The target here is a winged helix DNA-binding domain-containing protein, a fold best known for gripping DNA. The binder is an antibody Fv, one heavy and one light variable domain, with residues numbered sequentially along each chain.

Target: MSDPQVPPALDKEIHHPTRLTVAAFLSGCAEAEFSAVRDYCGVSDSVLSKTVTALEKAGYVSVRKGYFGKRPRTWLSLTFTGRRALAAHLAALEQIAGAARRAGAEGAPPEA

Starting design: VH: EVQLQQSGPELVQPGASVKISCKTSGYSLTIPMIHWVKQSHGKSLEWIGGINTVFGITSYKQSFKDKATLTVDKSSSTAYMELNSLTSEDSAVYYCATNSGDYWGQGTLVTVSA VL: DILLTQSPAILSVSPGERVSFSCRASQSVGDSLHWFQQRINGSPRLLIEYAAYLASGIPSRFSGSGSGTDFTLTINSVESEDIADYYCQQNYDFPLTFGSGTKLEIK

A model of the two together, with the target as the first chain:
Amino acid sequence: MSDPQVPPALDKEIHHPTRLTVAAFLSGCAEAEFSAVRDYCGVSDSVLSKTVTALEKAGYVSVRKGYFGKRPRTWLSLTFTGRRALAAHLAALEQIAGAARRAGAEGAPPEA
Amino acid sequence: EVQLQQSGPELVQPGASVKISCKTSGYSLTIPMIHWVKQSHGKSLEWIGGINTVFGITSYKQSFKDKATLTVDKSSSTAYMELNSLTSEDSAVYYCATNSGDYWGQGTLVTVSA
Amino acid sequence: DILLTQSPAILSVSPGERVSFSCRASQSVGDSLHWFQQRINGSPRLLIEYAAYLASGIPSRFSGSGSGTDFTLTINSVESEDIADYYCQQNYDFPLTFGSGTKLEIK
């Protein structure tokens, strides 16, 4: 085992199952409609709306109101700041997981 | 044209289990969320739960949490609902539907013999 | 759980009449309120999504209005094919809930 290191800080605005899933989904596209994101996350309108509000307040998600035909539609995108924050958060998670696997591979007993 | 095709009617004894299938066809690759709905004879519609078909994440109405189990098989584009410990109160038509409600299966009649 | 109360339980009208269906939510659902038609022996069919928007393939005699807690489905001129049960449903919060329904009869 190498020197103990202070674990990288996780982004508390992203470290929530729904928030992480929204950010990750949006990172794979330029923008997505609200209902597409809601369906992917498997949540209700109210849960997604609150999640988007929190991510927007954090500066990570941008909201665009528009129309498809006569129907009003809401479009979501990940901001540049949001893309960087997600990448850093995922890197921190990978570092934590990698350190745990290395400790296990060096003969630490498996968890009971 | 999206179609949700459900398995056929079931006649079962009390205490048994039944597994209803809901296969999606005529759509592009994935319907990301499938809901299950119960309709007892002559009565209103009751949401049982839903499943995210990508991650298998489920949400249940509390009264169905110990009654129903929702699963998906991504390779066959098929969602399943298993109902356990059947009683006569479980006799109903069961529907699968998309989250928007724009597509519904034809319904599966479950009859629990007295 | 958000309770949806539909009234009346039965509407009995003549062909060509204008008819309205009421749905009241126990708390605000914003515009996350949808209307379904179910004919005898049929599956539910989406009529109106998000309170006011006509679903694909639905005749223009159907319309919806409302927000928050009070919602209305209207058929401008009832036709015989409109004999069915009508349900409101909210998708604002889990558990998803339906109203008890209103039966439309043609006399």

The starting design sits on a helical stretch of the target, Ser35 to Ser46, and on a nearby strand, Arg71 to Arg73. The heavy chain covers the Asp39 to Gly42 end: heavy Pro32 and Asn99 pack on target Asp39, heavy Met33 on Gly42, and heavy Val54 and Phe55 on Tyr40. The light chain takes the other side. Light Ser32 and Tyr50 hydrogen-bond to target Asp45, light Tyr92 reaches Ser44 and Ser46, light Phe94 packs on Val43 and Ser44, and light Glu49 pairs with Arg71. The patch is therefore mixed, with positive arginines, negative aspartates, one exposed tyrosine and plenty of backbone to bond with.

All structures and all gains, losses and ties below are calculated estimates, not laboratory measurements. Each design is compared with the template, meaning the best design so far. A design that outranks it becomes the new template; otherwise its mutations are dropped.

### Design 1: heavy p.Val54Ala

Heavy Val54, in CDR-H2, packs on the ring of target Tyr40. The mutation trims that side chain to a single methyl group. It is computed to be neutral, and the template stays as it was. Ala54 still packs on Tyr40, so the smaller side chain probably keeps enough of the nonpolar contact.

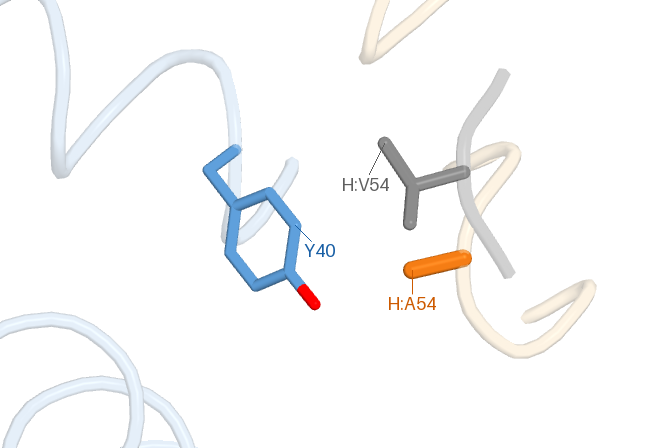
Close-up of heavy p.Val54Ala beside target Tyr40, with the old side chain in gray, the new one in orange and the target in blue. In every panel, a dashed line is a polar contact in that particular model; some don't hold up in repeat predictions, and the text doesn't count them.

### Design 2: light p.Glu49Gln, p.Tyr50Val and p.Tyr92Ile

In the template, light Glu49 forms a salt bridge with target Arg71, and light Tyr50 hydrogen-bonds to Arg38 and Asp45. Light Tyr92 packs on Ser46 and uses its backbone to bond with Ser44 and Ser46. Together the three mutations are predicted to destabilize the complex strongly, and the template is kept. The model finds no reliable placement for the new side chains. Glutamine has no charge to offer Arg71, and valine cannot hydrogen-bond through its side chain, which may contribute, but the three effects cannot be separated.

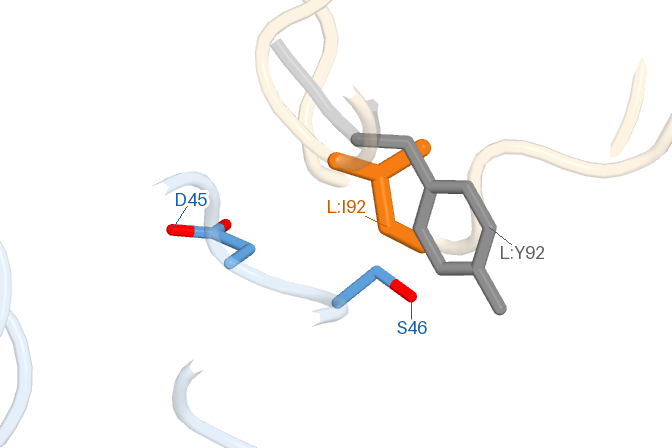
Close-up of light p.Tyr92Ile with target Asp45 and Ser46.

### Design 3: heavy p.Asn52Gln

Heavy Asn52, in CDR-H2, hydrogen-bonds through its side chain to the backbone of target Tyr40. Glutamine carries the same amide group on a chain one carbon longer. On this template the mutation is computed to be highly unfavorable, so Asn52 stays. No trustworthy pose emerges, and the contacts don't say why: glutamine could in principle make the same kind of bond.

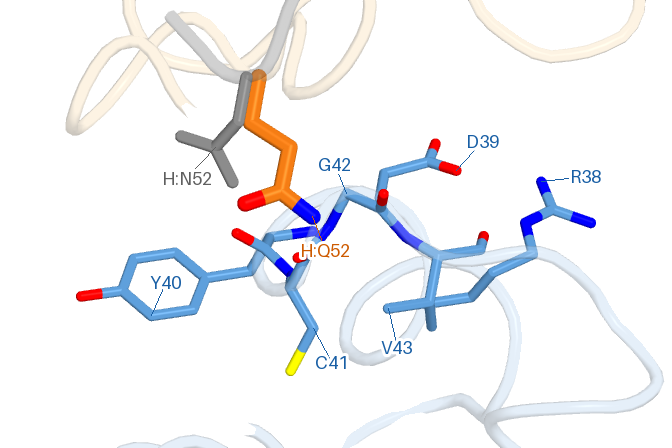
Close-up of heavy p.Asn52Gln, laid onto the earlier design's pose, with target Arg38, Asp39, Tyr40, Cys41, Gly42 and Val43.

### Design 4: heavy p.Phe55Ala with light p.Tyr50Trp and p.Tyr92His

Heavy Phe55 packs on target Thr21 and Tyr40. Light Tyr50 bonds to Arg38 and Asp45, and light Tyr92 sits against Ser46. This design removes one aromatic ring and exchanges two others. A large destabilization of the complex is predicted, and the template carries on unchanged. The computed binding arrangement is too uncertain to read contacts from. Alanine gives up most of phenylalanine's nonpolar surface, a plausible part of the loss, though no single mutation can be blamed.

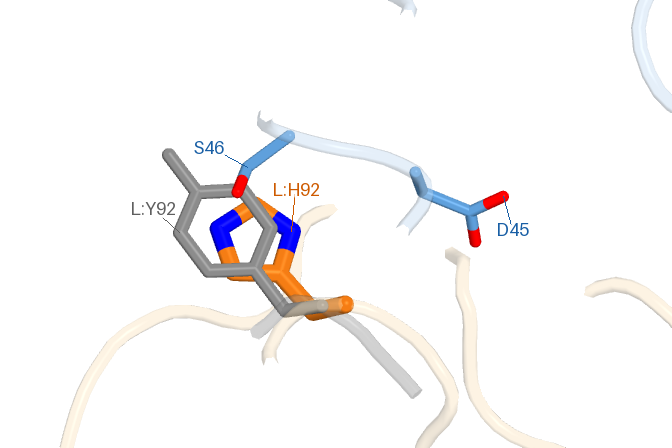
Close-up of light p.Tyr92His with target Asp45 and Ser46.

### Design 5: heavy p.Pro32Tyr

Heavy Pro32, in CDR-H1, packs on target Asp39 and nothing else. Tyrosine puts a large aromatic side chain with a polar hydroxyl in its place. The mutation is predicted to stabilize the complex by a wide margin, and p.Pro32Tyr enters the template. Tyr32 packs on both Asp39 and Tyr40, while heavy Met33 now packs on Asp39 as well. The likely reason is size: the ring covers more of the target than proline can.

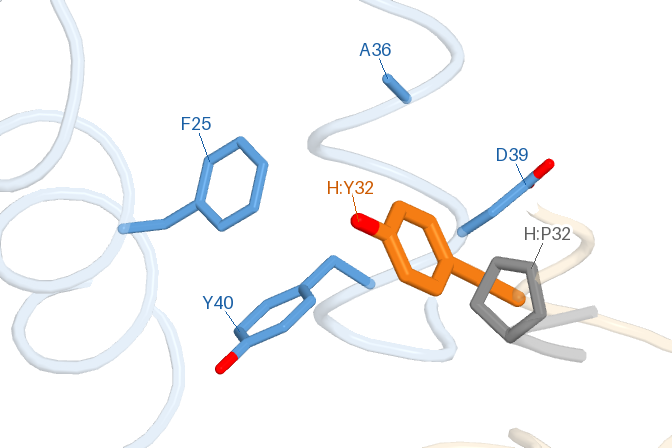
Close-up of heavy p.Pro32Tyr with target Phe25, Ala36, Asp39 and Tyr40.

### Design 6: heavy p.Tyr32Lys and p.Phe55Leu with light p.Phe94Asn

The new heavy Tyr32 packs on target Asp39 and Tyr40, heavy Phe55 on Thr21 and Tyr40, and light Phe94 on Val43 and Ser44. All three aromatic rings go at once. The combination is computed to be very unfavorable, and Tyr32 remains in the template. None of the replacements settles into a dependable position. Lysine could have offered Asp39 an opposite charge, yet that does not rescue the design; the shared loss of aromatic surface is a reasonable suspect.

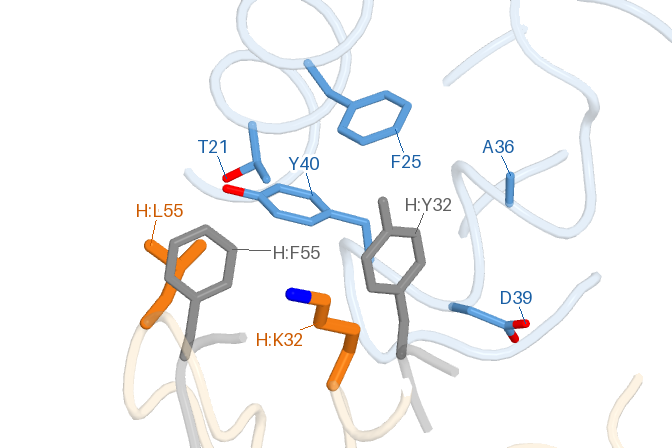
Close-up of heavy p.Tyr32Lys and p.Phe55Leu with target Thr21, Phe25, Ala36, Asp39 and Tyr40.

### Design 7: heavy p.Tyr32Glu

Here position 32 changes alone, from the tyrosine that packs on target Asp39 and Tyr40 to a negatively charged glutamate. The complex is predicted to be heavily destabilized, and the template keeps Tyr32. Glu32 still packs on Tyr40 and hydrogen-bonds to its backbone, but its packing on Asp39 is gone. So are the contact of heavy Met33 with Asp39 and the bond from heavy Asn52 to the Asp39 backbone. Losing the ring probably hurts, and a second negative charge near Asp39 may add to it.

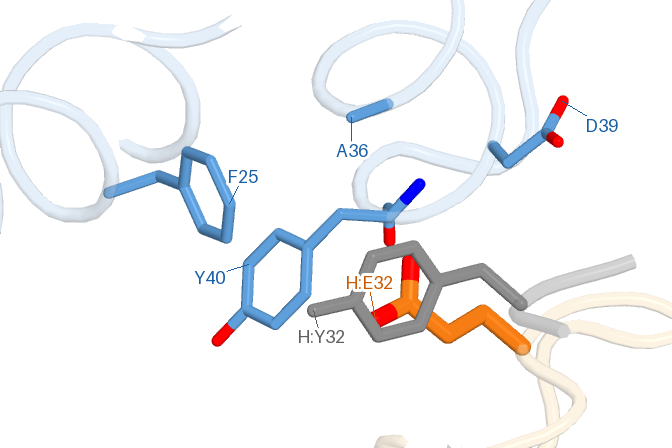
Close-up of heavy p.Tyr32Glu with target Phe25, Ala36, Asp39 and Tyr40.

### Design 8: light p.Tyr53Asn

Light Tyr53, in CDR-L2, packs on target Pro72 at the strand. Asparagine is smaller and polar. The computed effect is close to nil, and Tyr53 stays. Asn53 also packs on Pro72, which suggests that this edge of the interface does not depend on a full aromatic ring.

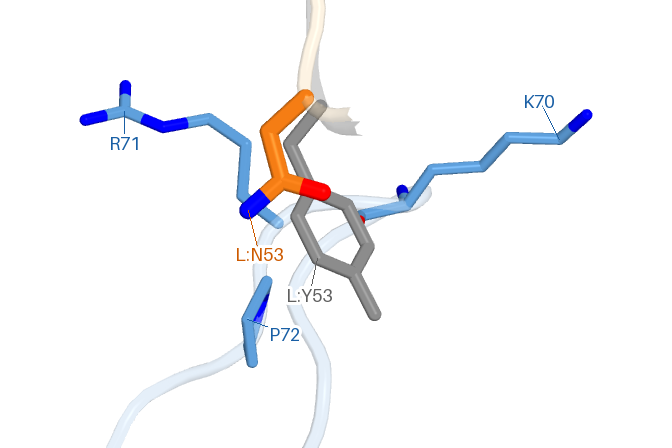
Close-up of light p.Tyr53Asn with target Lys70, Arg71 and Pro72.

### Design 9: light p.Tyr92Phe

Light Tyr92, in CDR-L3, packs on target Ser46 and bonds through its backbone to Ser44 and Ser46. Phenylalanine differs only by lacking the hydroxyl. The mutation is predicted to be neutral for the complex, so the template does not change. Phe92 keeps the packing and the backbone bonds to Ser46, though the one to Ser44 drops out. The hydroxyl therefore seems dispensable.

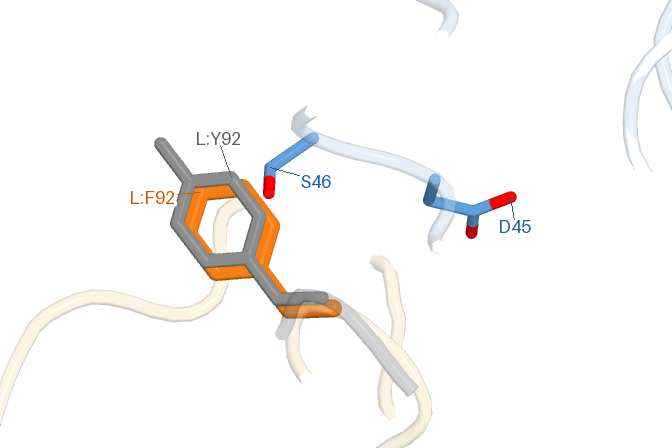
Close-up of light p.Tyr92Phe with target Asp45 and Ser46.

### Design 10: heavy p.Asn99Asp

Heavy Asn99, in CDR-H3, hydrogen-bonds to target Asp39 and packs on it. Aspartate has nearly the same size but brings a negative charge. Computed to be neither favorable nor unfavorable, the mutation is not carried forward. Asp99 gains a salt bridge with Arg38 but sits close to the like-charged Asp39, and the two effects may roughly cancel.

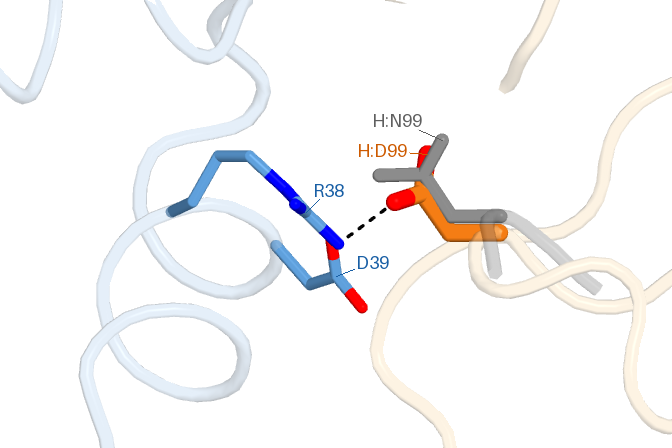
Close-up of heavy p.Asn99Asp with target Arg38 and Asp39.

### Design 11: light p.Ser32Gly, p.Tyr53Asn and p.Asn91Asp

Light Ser32 hydrogen-bonds to target Asp45, light Tyr53 packs on Pro72, and light Asn91 shares a backbone-to-backbone bond with Asp45. The set is computed to be unfavorable, and the template is retained. Gly32 makes no lasting contact. Asp91 gains a salt bridge with Arg38 but loses the backbone bond and lies near Asp45, another negative charge. Light Tyr50 also loses its bond to Asp45. Since p.Tyr53Asn is neutral by itself, the trouble more likely involves the other two mutations, which are not separated.

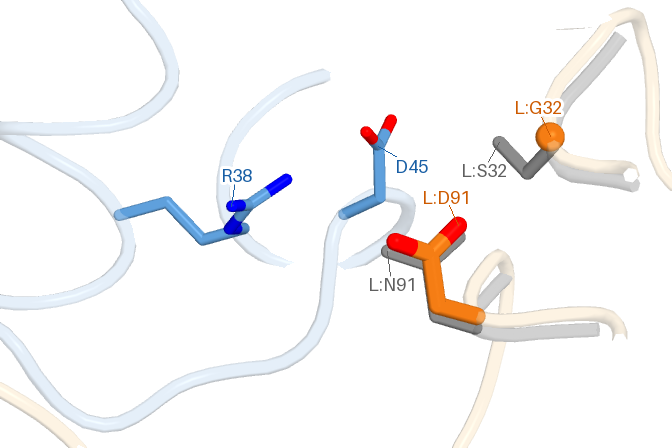
Close-up of light p.Asn91Asp and p.Ser32Gly with target Arg38 and Asp45.

### Design 12: heavy p.Ile57Lys and p.Asn99Gly with light p.Asp93Glu

Heavy Ile57 only grazes target Cys41. Heavy Asn99 bonds to and packs on Asp39, and light Asp93 hydrogen-bonds to Ser46. The trio is predicted to stabilize the complex, and all three mutations join the template. Lys57 hydrogen-bonds to the backbone of Cys41, a bond isoleucine's nonpolar side chain cannot make. Gly99 and Glu93 touch the target only lightly, while heavy Ser100 gains a bond to Arg38 and light Phe94 now packs on Gly42. The lysine bond is an attractive explanation, but the gain belongs to the set.

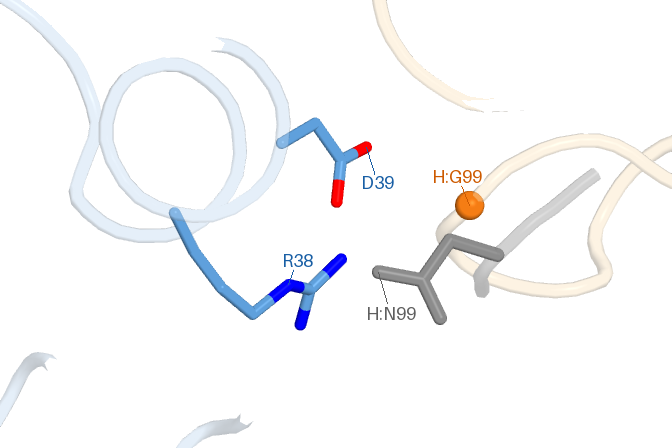
Close-up of heavy p.Asn99Gly with target Arg38 and Asp39.

### Design 13: light p.Ser32Phe, p.Ser56Ala and p.Phe94Leu

Light Ser32 bonds to and packs on target Asp45, light Ser56 makes slight contact with Arg71, and light Phe94 packs on Gly42, Val43 and Ser44. This group is computed to be strongly unfavorable, so the template stands. Phe32 packs on Asp45, Ser46 and Ser49, but it cannot replace serine's hydrogen bond. Leu94 holds no stable contact, and heavy Lys57 loses its bond to Cys41. Losing the ring at 94 may matter, though the mutations are not tested apart.

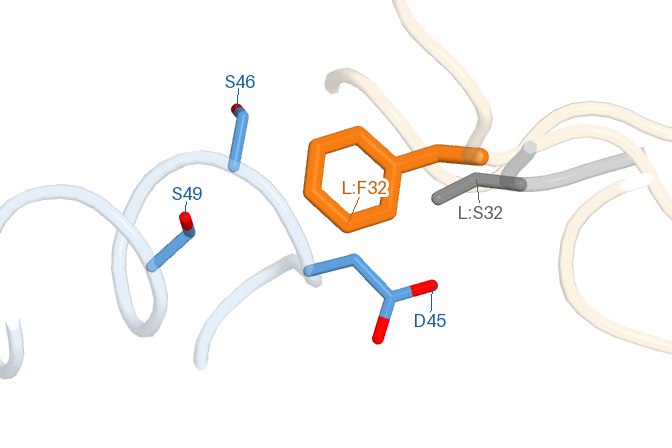
Close-up of light p.Ser32Phe with target Asp45, Ser46 and Ser49.

### Design 14: heavy p.Phe55Leu, p.Ser59Arg and p.Gly99Val

Heavy Phe55 packs on target Tyr40, heavy Ser59 lies at the margin of Gly42, and heavy Gly99 lightly meets Arg38 and Asp39. The predicted result is a severe destabilization, and none of the three is kept. Leu55 still packs on Tyr40, Arg59 bonds to the Gly42 backbone and Val99 packs on Asp39. Against that, heavy Asn52, Lys57 and Ser100 lose their bonds to Asp39, Cys41 and Arg38. New local contacts evidently don't offset the loss, but which mutation causes it is unclear.

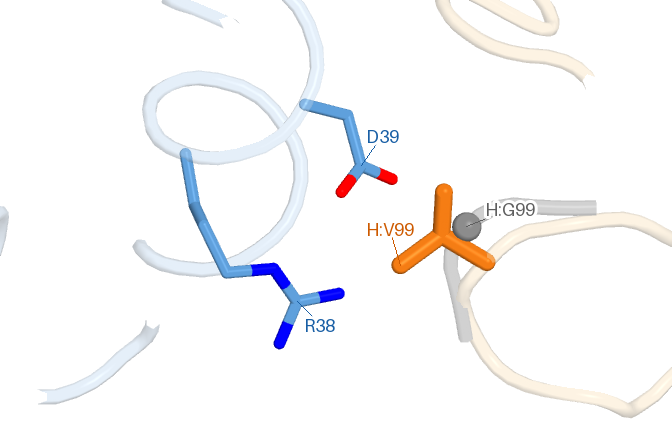
Close-up of heavy p.Gly99Val with target Arg38 and Asp39.

### Design 15: heavy p.Asn52Leu with light p.Tyr92Ile and p.Phe94Asp

Heavy Asn52 hydrogen-bonds to the backbones of target Asp39 and Tyr40, light Tyr92 holds Ser44 and Ser46, and light Phe94 packs on Gly42 to Ser44. The combination is computed to be deeply unfavorable, and the template is unaltered. The modelled interface is not dependable enough to assign new contacts. Leucine cannot hydrogen-bond through its side chain, one plausible cost among three.

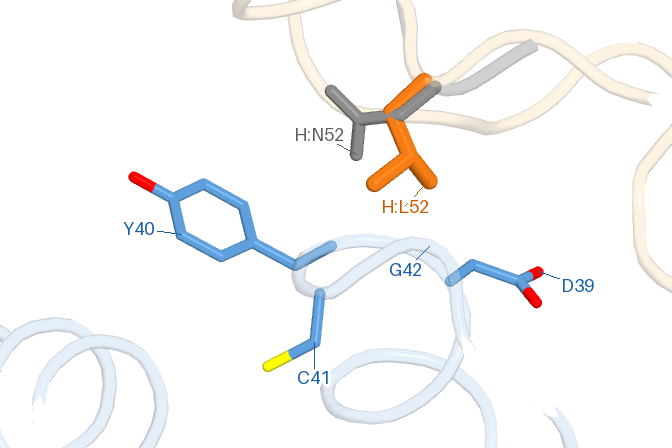
Close-up of heavy p.Asn52Leu, laid onto the earlier design's pose, with target Asp39, Tyr40, Cys41 and Gly42.

### Design 16: heavy p.Asn52Gln with light p.Ala55Met and p.Asn91Gly

Heavy Asn52 again starts with its bonds to the Asp39 and Tyr40 backbones. Light Ala55 brushes target Arg71, and light Asn91 bonds backbone-to-backbone with Asp45. This set is predicted to stabilize the complex, and all three mutations enter the template. Gln52 bonds to the Tyr40 backbone and packs on Tyr40, Met55 packs on Arg71, and Gly91 preserves its backbone bond. Methionine's longer side chain probably helps cover Arg71. The glutamine that fares badly alone in the starting design is accepted here, so its effect depends on its surroundings.

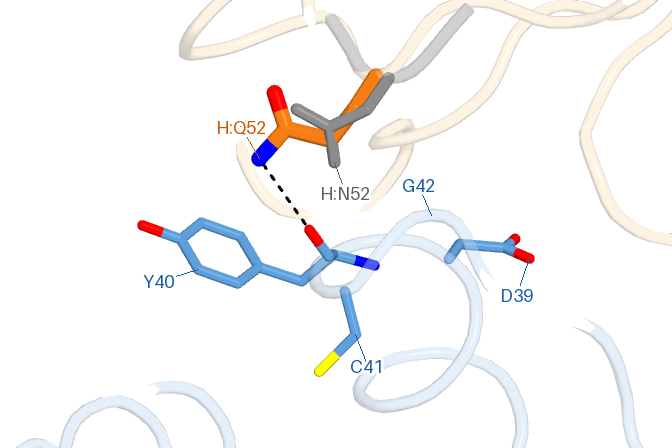
Close-up of heavy p.Asn52Gln with target Asp39, Tyr40, Cys41 and Gly42.

### Design 17: light p.Gly91Arg

Light Gly91 contributes only its backbone bond to target Asp45. Arginine adds a long, positively charged side chain. No meaningful change is computed, and Gly91 stays. Arg91 keeps the backbone bond but lies near the like-charged Arg38, so the added side chain brings no evident benefit.

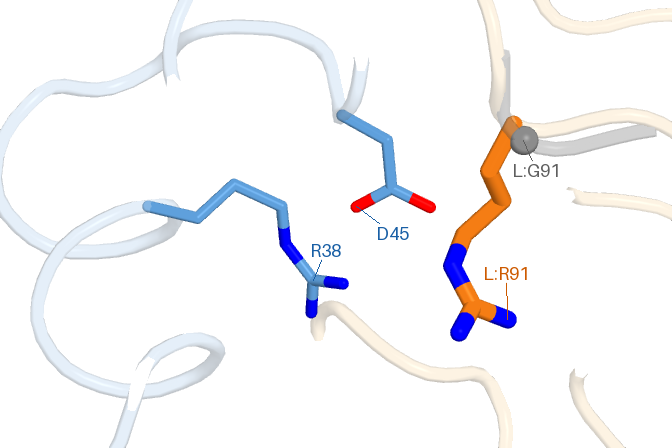
Close-up of light p.Gly91Arg with target Arg38 and Asp45.

### The final design and what this target wants

The overall best is the template from Design 16, predicted to be far better than the start. It carries heavy p.Pro32Tyr, p.Asn52Gln, p.Ile57Lys and p.Asn99Gly, and light p.Ala55Met, p.Asn91Gly and p.Asp93Glu.

Final design: VH: EVQLQQSGPELVQPGASVKISCKTSGYSLTIYMIHWVKQSHGKSLEWIGGIQTVFGKTSYKQSFKDKATLTVDKSSSTAYMELNSLTSEDSAVYYCATGSGDYWGQGTLVTVSA VL: DILLTQSPAILSVSPGERVSFSCRASQSVGDSLHWFQQRINGSPRLLIEYAAYLMSGIPSRFSGSGSGTDFTLTINSVESEDIADYYCQQGYEFPLTFGSGTKLEIK

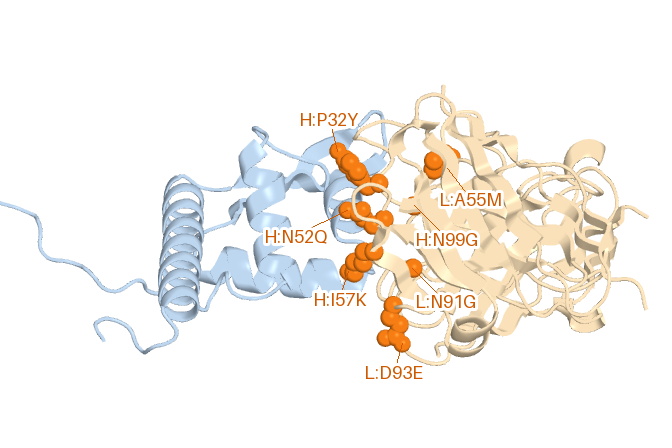
The whole final complex, with the target in pale blue, the binder in pale orange and the side chains that differ from the start as orange spheres.

The clearest lesson is heavy position 32. The predictions favor tyrosine there, packing on target Phe25, Ala36, Asp39 and Tyr40 in the final design; proline is weaker, and glutamate is much worse even as a lone change. Around it, heavy residues that hydrogen-bond to the target's backbone look useful: Gln52 to Tyr40 and Lys57 to Cys41, though both arrive in groups. Heavy 54 needs only a small nonpolar side chain. Heavy 99 accepts asparagine or aspartate alike, and glycine within an improved set, while valine appears only in a failed one.

On the light chain, the predictions favor keeping Glu49 opposite Arg71 and Arg73, Tyr50 beside Arg38 and Asp45, and Phe94 over Gly42 to Ser44. Their replacements fail only in company, so this advice is cautious. Position 92 does well with tyrosine or phenylalanine. Position 91 works mainly through its backbone, and position 53 is forgiving. Ser32 suits Asp45, and Met55 may help cover Arg71.

What to avoid is negative charge near Asp39 without a compensating partner, and stripping several aromatic residues at once. A new contact is no guarantee either: several designs gain one and still rank lower.